# Side-chain substitutions in a nanobody against a bacterial monooxygenase

An arginine, with its long arm and positively charged tip, sits on a helix of the target, an antibiotic biosynthesis monooxygenase from Actinomycetaceae. That helix and the hydrophobic side chains of nearby strands formed much of the site for the nanobody studied here. All structures and outcomes below were predicted by computation, and none was tested in the laboratory.

Target sequence: MTFVNICALSYPQGAEKMIEERFAHRAEMVDTMEGFRAFKLLRPVEGENRYYVVTEWESEEAFNKYMEWRDTRPDPAKQPQNTGMEITLMNFETVEDTEVAGK

Starting nanobody: QVQLQESGGGLVQAGGSLRLSCAASGRNLGDFTPAWFRQTPGKEREFVAAIQRYKGNILYADSVKGRLTISRGNAKNTVSLQMNVLKPDDTAVYYCAASDSNIQFFGWYWGQGTQVTVSS

Predicted starting complex, target first:
Amino acid sequence: MTFVNICALSYPQGAEKMIEERFAHRAEMVDTMEGFRAFKLLRPVEGENRYYVVTEWESEEAFNKYMEWRDTRPDPAKQPQNTGMEITLMNFETVEDTEVAGK
Amino acid sequence: QVQLQESGGGLVQAGGSLRLSCAASGRNLGDFTPAWFRQTPGKEREFVAAIQRYKGNILYADSVKGRLTISRGNAKNTVSLQMNVLKPDDTAVYYCAASDSNIQFFGWYWGQGTQVTVSS
């Protein structure tokens, strides 16, 4: 079983390159967290207009520990940029016995 | 873009109580993780309390557990910090903060701060 968090980003037109460049260089901290498995940035193609930041974790507990770390740290002095983006969080678990094993 | 404004700070005697409030505008606070931090001169801001967006989990720093209570007023787009049994060590500027809990993108939006002074 894998716990999957998706952060869906609504964004203003023209921000696409900035989003992709920023996330290309921002995976490093999360990939050191205990129980982290994977990071993906998904660009919308059809049926969805938002970018998806996808992280996969060994368990919900691993994800919660990361979120507690994130939610208890002050910024280093840097203010968030006003990018016009909005964020929706979605959480999932993989269903056992539906994954195709690489065998 | 969320704007945050704290209120309720002041001078109180040790053992006393204060209630801090933070009003948000521009965006609905339900889209964020609201939090309180505090800072004394010469030290970094320290975490006090937060209401996580995920399942509404509530986090407290160990130094304030059982004395401080964070709560949210959804109808008024506010977050509050009830502070009981205050100690001189609680003297600090208290900051309201809000974060989109995005793993890779954000720090905190900050209010201007409100001073809490606890005298012996």

Residues are numbered sequentially along each chain, not by an antibody scheme. At the start, the binder's CDR2 lay near target E60, its CDR3 reached target F23, Y66, R70 and I87, and its framework covered target T72 to P74. Each mutant was built on the best design so far, called the baseline, and compared with it.

## 1. R53->W + D100->L

For the R53->W + D100->L mutant, binding was expected to be weaker than the baseline's. In CDR2, R53 had hydrogen-bonded to the backbone of target I87 and touched L89, while D100 in CDR3 had rested against I87. The mutant could not be placed reliably, so neither swap of charge for hydrophobic bulk could be blamed individually. Both were discarded.

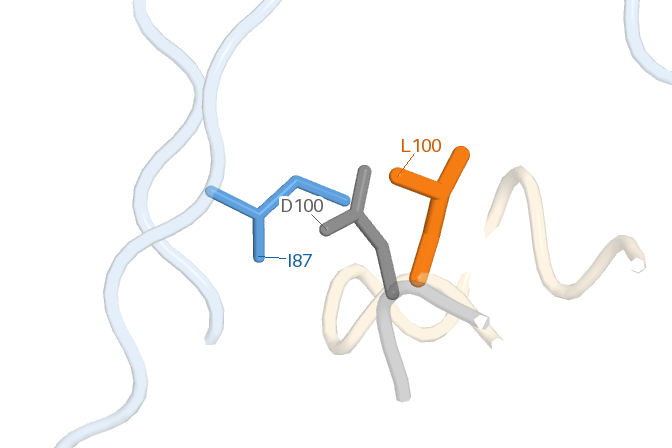
D100->L laid onto the earlier pose near I87, with the old side chain gray, the new one orange and target residues blue. Each close-up shows one of several predicted models, with close polar atoms joined by dashes; the text follows the consensus of the predictions, so the two can differ.

## 2. Q104->Y + F106->Q

For binding to the target, Q104->Y + F106->Q was predicted to be beneficial. Both positions lie in CDR3. Y104 kept the glutamine's contacts with target F23 and R26, reached V30 and F39, and formed a backbone hydrogen bond to R26. F106 had only grazed target R70 and D75, whereas Q106 lay along R70 and hydrogen-bonded to Y66 and R73.

An amide plausibly suited those polar neighbors better than a phenyl ring, though either substitution could have supplied the gain. The pair became the baseline.

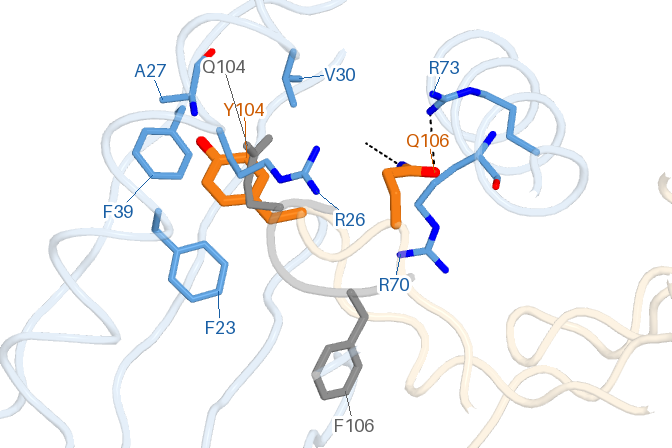
Q104->Y + F106->Q among target F23, R26, V30, F39, R70 and R73.

## 3. W108->F

After W108->F, the binder was predicted to hold much more loosely. This CDR3 tryptophan had leaned on target D71 and hydrogen-bonded to the backbone of R73. Phenylalanine is smaller and lacks the indole NH, which may explain why no dependable pose emerged. W108 stayed.

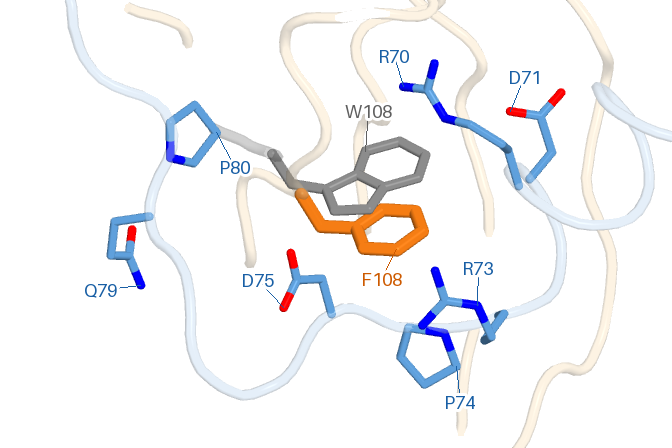
W108->F beside target D71, R73 and P74.

## 4. Y54->F + Y109->H

We expected Y54->F + Y109->H to bind more weakly than the baseline. In CDR2, Y54 had touched target F3, E60, F63 and N91 and hydrogen-bonded to E60. Without the hydroxyl, F54 retained only F63 and N91. In CDR3, H109 lost the tyrosine's contact with target P80. Either loss could have mattered, and both tyrosines were kept.

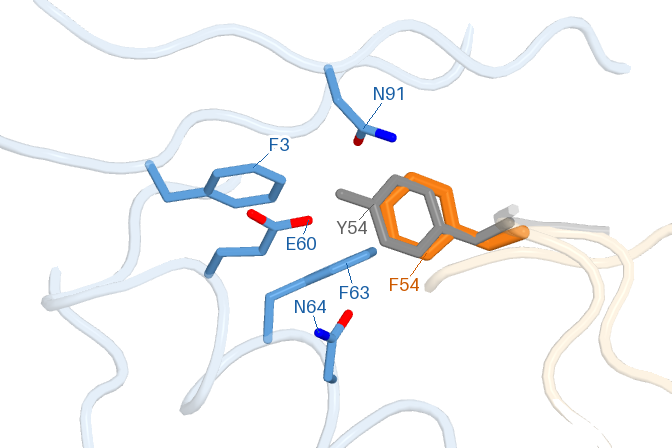
Y54->F near target F3, E60, F63 and N91.

## 5. Y54->I

Y54->I was computed to be strongly detrimental to binding, and the mutant's position on the target was uncertain. Isoleucine offers neither a flat ring to lie against target F3 and F63 nor a hydroxyl for E60. As a lone substitution, it suggested that hydrophobicity was not enough at this position. The baseline stood.

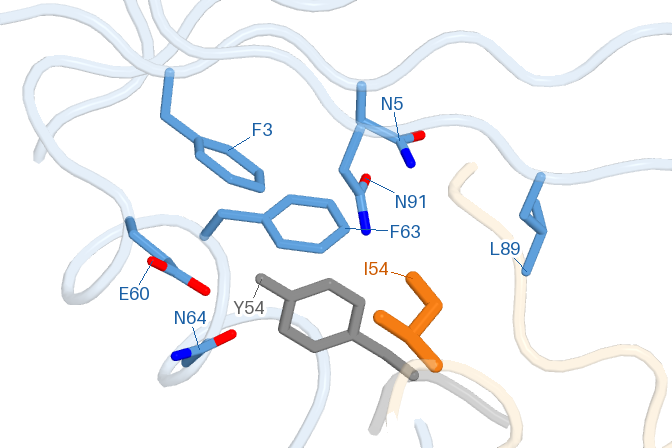
Y54->I with target F3, E60, F63 and N91.

## 6. Y54->I + F105->L

With Y54->I + F105->L, the modelled binding was far looser, again without a trustworthy pose. F105 in CDR3 had nestled against target R22, F23 and M85. Because I54 alone had already caused a large drop, this mutant said little about leucine at 105. Neither substitution was adopted.

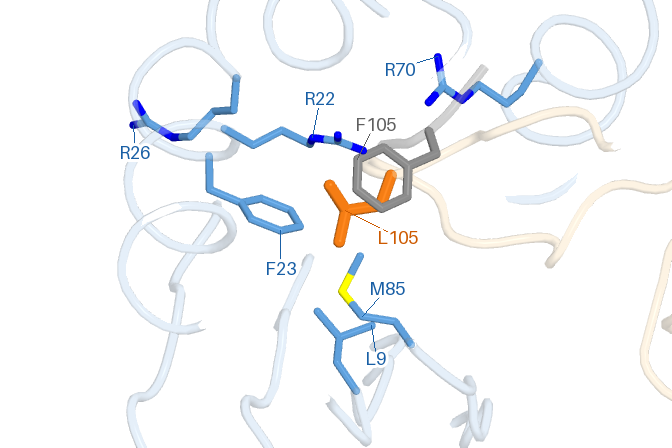
F105->L near target R22, F23 and M85.

## 7. Y54->I + S101->Y

For Y54->I + S101->Y, expected binding fell below the baseline's. I54 touched target F63 and L89 but made no bond to E60. In CDR3, S101 had only skimmed the target, while Y101 filled space against C7, F63, M67 and L89 and hydrogen-bonded to N5.

The drop was smaller than with I54 alone, so the new ring appeared to compensate in part. The pair was still set aside.

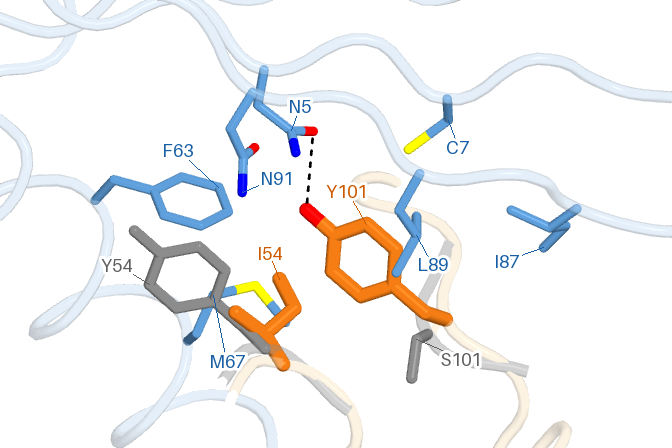
S101->Y + Y54->I among target N5, C7, F63, M67 and L89.

## 8. I103->F

The predicted effect of I103->F on binding was unfavorable. At this CDR3 position, isoleucine had contacted target T55, W57, F63 and Y66, with a backbone hydrogen bond to Y66. Phenylalanine reached V30 but lost F63 and that bond, and binder R53 and Y54 also shed contacts. The larger ring may have pushed the loop out of position. I103 was retained.

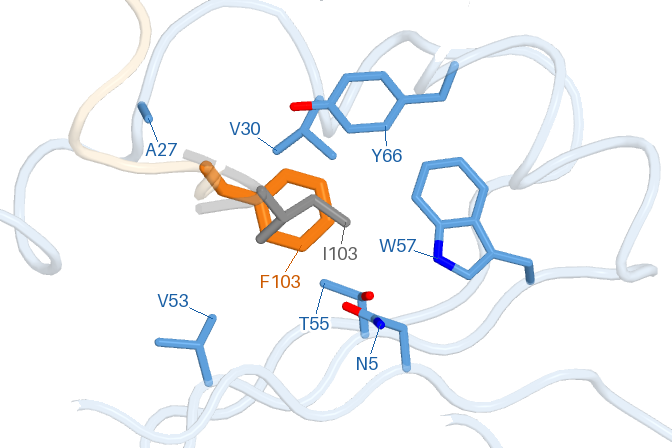
I103->F near target V30, T55, W57 and Y66.

## 9. N102->I + Y104->Q

After N102->I + Y104->Q, the binder was predicted to bind tighter. In CDR3, I102 preserved the asparagine's backbone hydrogen bond to target R70 and its contact with F23, and added L9 and I87. Position 104, back to its original glutamine, touched only V30.

Since 104 gave up contacts, the likelier source of the gain was a nonpolar side chain at 102 meeting nonpolar neighbors, though the pair did not isolate it. Both substitutions joined Q106 in the baseline.

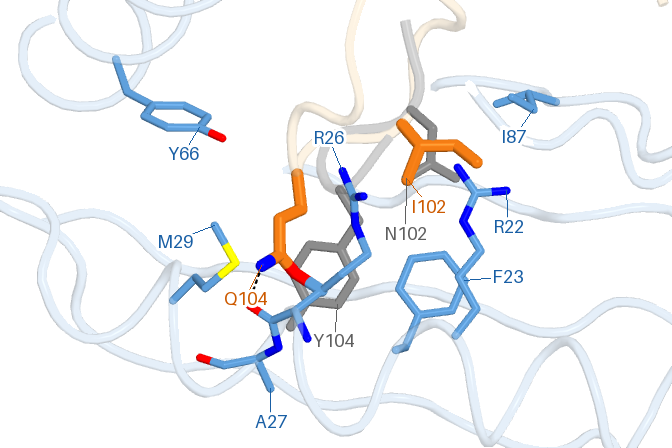
Y104->Q + N102->I with target F23, R26, Y66 and I87.

## 10. I102->W

For the I102->W mutant, predicted binding was weaker than the baseline's. Tryptophan touched target L9, M85 and I87 but lost F23 and the backbone bond to R70. Its neighbor, binder I103, came away from target W57 and F63. The indole was probably too large to fit without shifting the loop, and I102 remained.

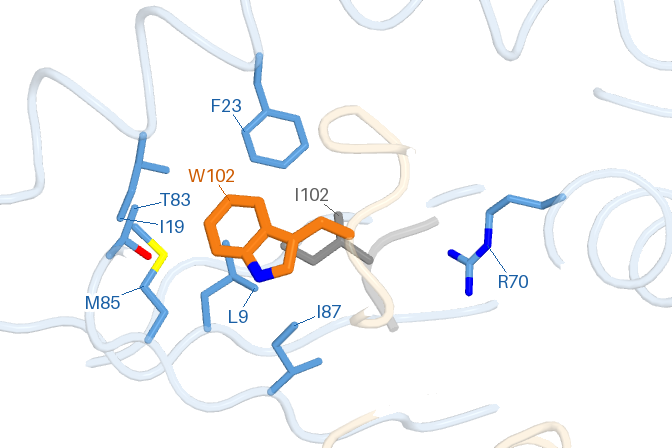
I102->W among target L9, F23, R70, M85 and I87.

## 11. Q52->R + I102->L

For binding, Q52->R + I102->L was predicted to be about neutral. In CDR2, Q52 had hydrogen-bonded to target D71, whereas R52 bonded to N64 and formed a salt bridge with E68. L102 traded target L9 for C7 while keeping F23, I87 and the backbone bond to R70.

Each substitution preserved the general chemistry of its position, although opposing effects could also have cancelled. The baseline was unchanged.

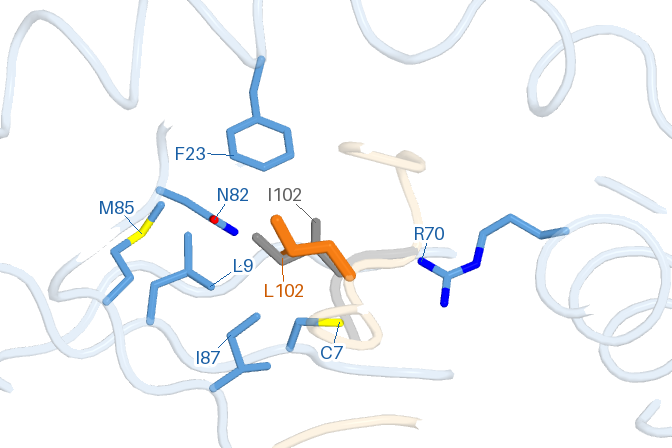
I102->L beside target C7, L9, F23, R70 and I87.

## 12. I103->P

Following I103->P, the modelled binding was tighter. Proline kept the backbone hydrogen bond to target Y66 and contacts with Y66 and M67, but gave up T55, W57 and F63. Next door, binder I102 gained target C7.

The contacts alone did not explain the improvement. Proline restricts backbone rotation, so it may have held CDR3 in a shape suited to the site. P103 entered the baseline.

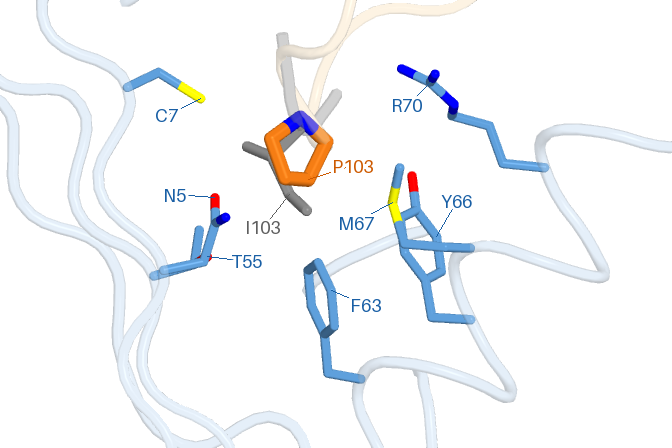
I103->P near target T55, F63, Y66 and M67.

## 13. I102->N

We expected the I102->N reversion to bind less strongly than the baseline. Asparagine kept target C7 and the backbone bond to R70 but lost L9, F23 and I87. This lone substitution supported the reading of mutant 9, in which the pocket preferred an aliphatic side chain to an amide. I102 was kept.

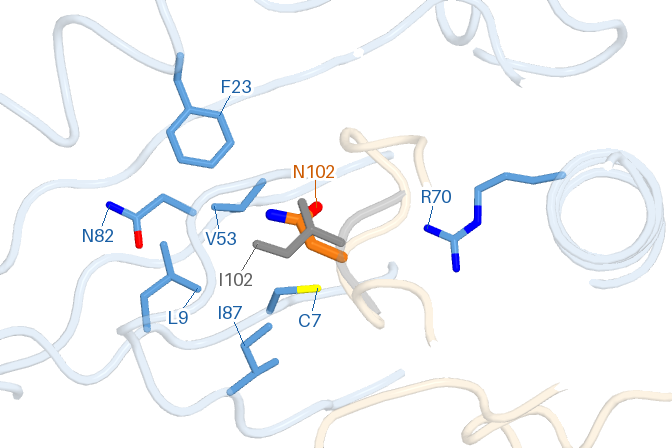
I102->N with target C7, L9, F23, R70 and I87.

## 14. S99->F

S99->F was predicted to be highly detrimental to binding. This CDR3 serine had just brushed target R70 and D71. With phenylalanine, the binder adopted a different pose, in which F99 met target L9 and M18. The original arrangement may have had no room for a ring, so a residue with little contact was not necessarily free to grow. S99 stayed.

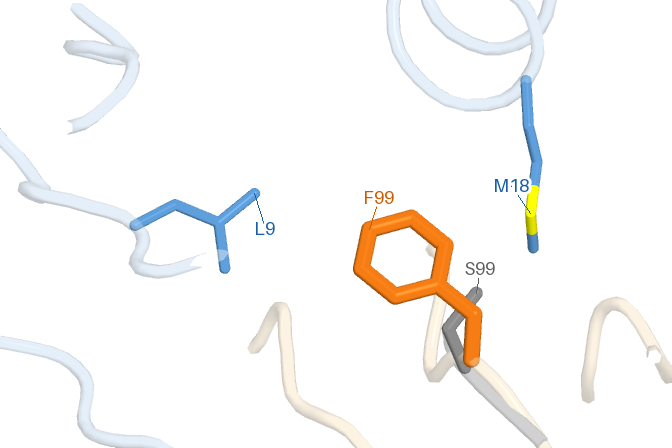
S99->F with target L9 and M18, the old binder laid onto the new pose.

## 15. Q52->A + Q104->L

After Q52->A + Q104->L, the binder was expected to attach far more loosely. In this baseline, Q52 had hydrogen-bonded to target D71 and the backbone of M67, and alanine made no lasting contact. Q104 had touched target F39, while L104 added R26, M33, F36 and T55, plus backbone bonds to R26 and Y66.

Meanwhile, binder framework residue F37 lost target T72, R73 and P74. Local gains at 104 apparently could not offset the losses elsewhere, and the pair was dropped.

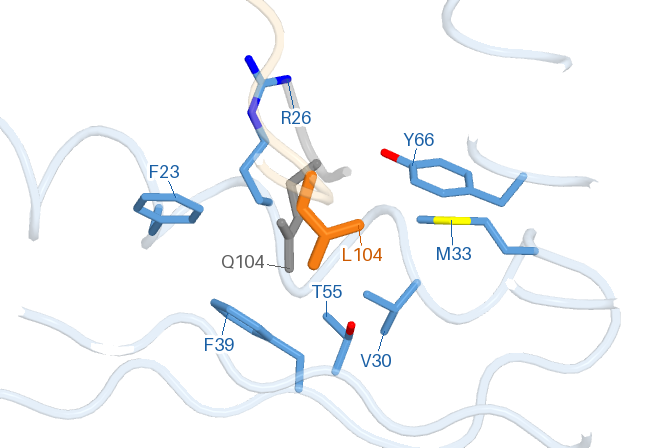
Q104->L among target R26, M33, F39, T55 and Y66.

## 16. Q52->I

For Q52->I, predicted binding was much weaker than the baseline's. Isoleucine touched target E68 but could not replace the hydrogen bonds to M67 and D71, and binder R53 lost its bond to the backbone of target I87. Together with the tolerated arginine in mutant 11, this suggested that position 52 needed a hydrogen-bond donor facing the acidic helix. Q52 was retained.

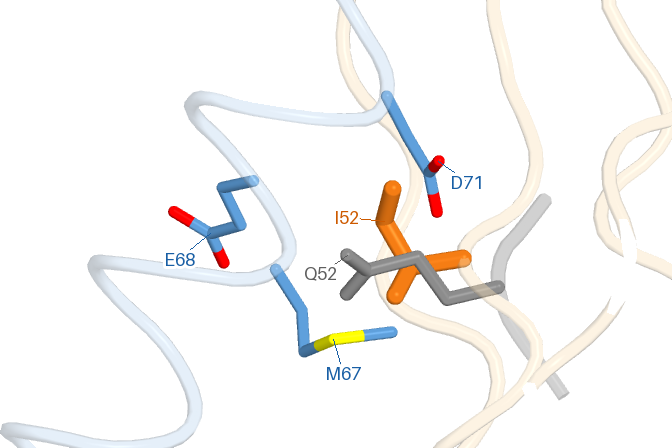
Q52->I beside target M67, E68 and D71.

## 17. S101->G + Y109->P

The computed effect of S101->G + Y109->P on binding was detrimental. G101 exchanged the serine's contact with target L89 for a backbone hydrogen bond to R70, while binder D100 lost its own backbone bond to R70. P109 left target P80 and scarcely reached Q81. Both glycine and proline alter backbone flexibility, so either could have disturbed CDR3. Neither was carried forward.

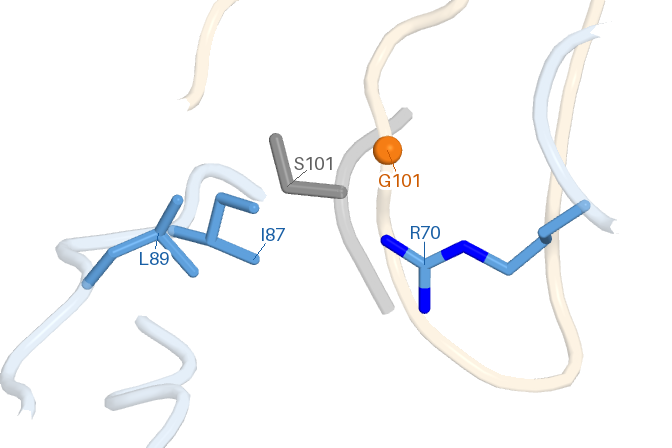
S101->G near target R70, I87 and L89.

## 18. Q52->A + I102->N

With Q52->A + I102->N, the binder was predicted to bind far more loosely, and no convincing pose was found. The pair removed the hydrogen-bonding side chain at 52 and the hydrophobic one at 102. The drop exceeded that for N102 alone, pointing to an added cost from A52. The baseline held.

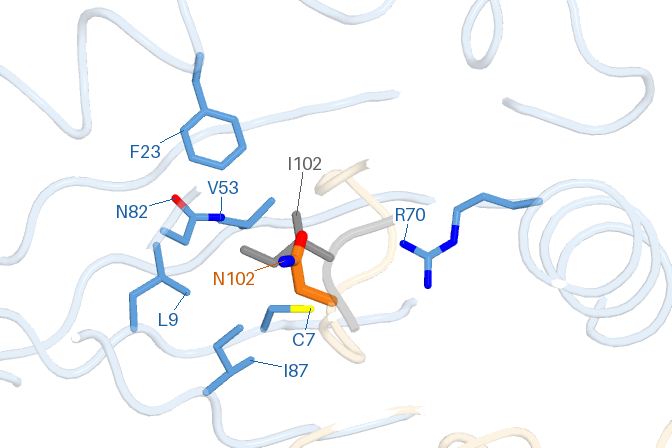
I102->N laid onto the earlier pose, among target C7, L9, F23, R70 and I87.

## 19. P103->M

For the P103->M mutant, we expected binding far weaker than the baseline's. Methionine touched target V30 but lost Y66 and M67, including the backbone bond to Y66. Binder D100 also lost its backbone bond to target R70. Like phenylalanine earlier, a longer side chain reached V30 at the apparent expense of the loop's hold on the helix. P103 remained.

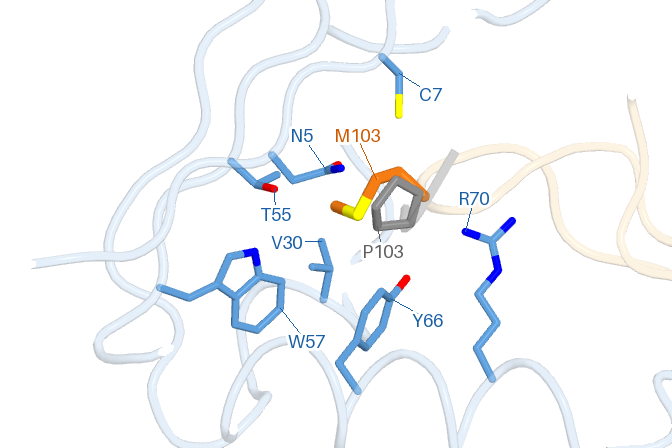
P103->M near target V30, Y66 and R70.

## The resulting design

Mutant 12 was the best overall, carrying N102->I + I103->P + F106->Q relative to the start. Its predicted binding was far better than the starting nanobody's, although the modelled interface was only moderately confident.

Final nanobody: QVQLQESGGGLVQAGGSLRLSCAASGRNLGDFTPAWFRQTPGKEREFVAAIQRYKGNILYADSVKGRLTISRGNAKNTVSLQMNVLKPDDTAVYYCAASDSIPQFQGWYWGQGTQVTVSS

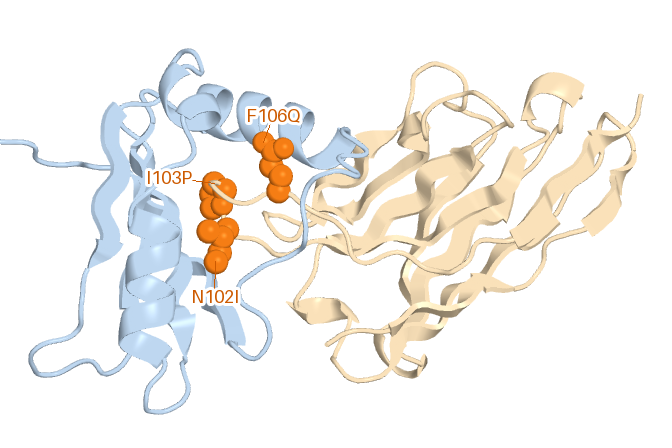
The final complex, with the target pale blue, the binder pale orange and side chains that differ from the start as orange spheres.

## What this target wants from a binder

The predictions favored a CDR3 held closely against the target's helix, with the backbones of binder D100, I102 and F105 bonded to R70 and that of P103 to Y66. Binder D100 also formed a salt bridge with R70. Position 102 did best with a medium aliphatic side chain against target C7, L9, F23 and I87, and position 103 with a compact, rigid proline. Glutamine at 106 lay along target R70, though its benefit was never isolated.

Around that core, the models favored a hydrogen-bond donor at binder 52, tyrosine at 54 for target E60 and the nearby aromatics, and tryptophan at 108 for target D71 and R73. They disfavored bulk at 99, tryptophan or asparagine at 102, long or aromatic side chains at 103, and nonpolar replacements at 52. Extra contacts at one position tended not to help when they came with the loss of hydrogen bonds to the helix.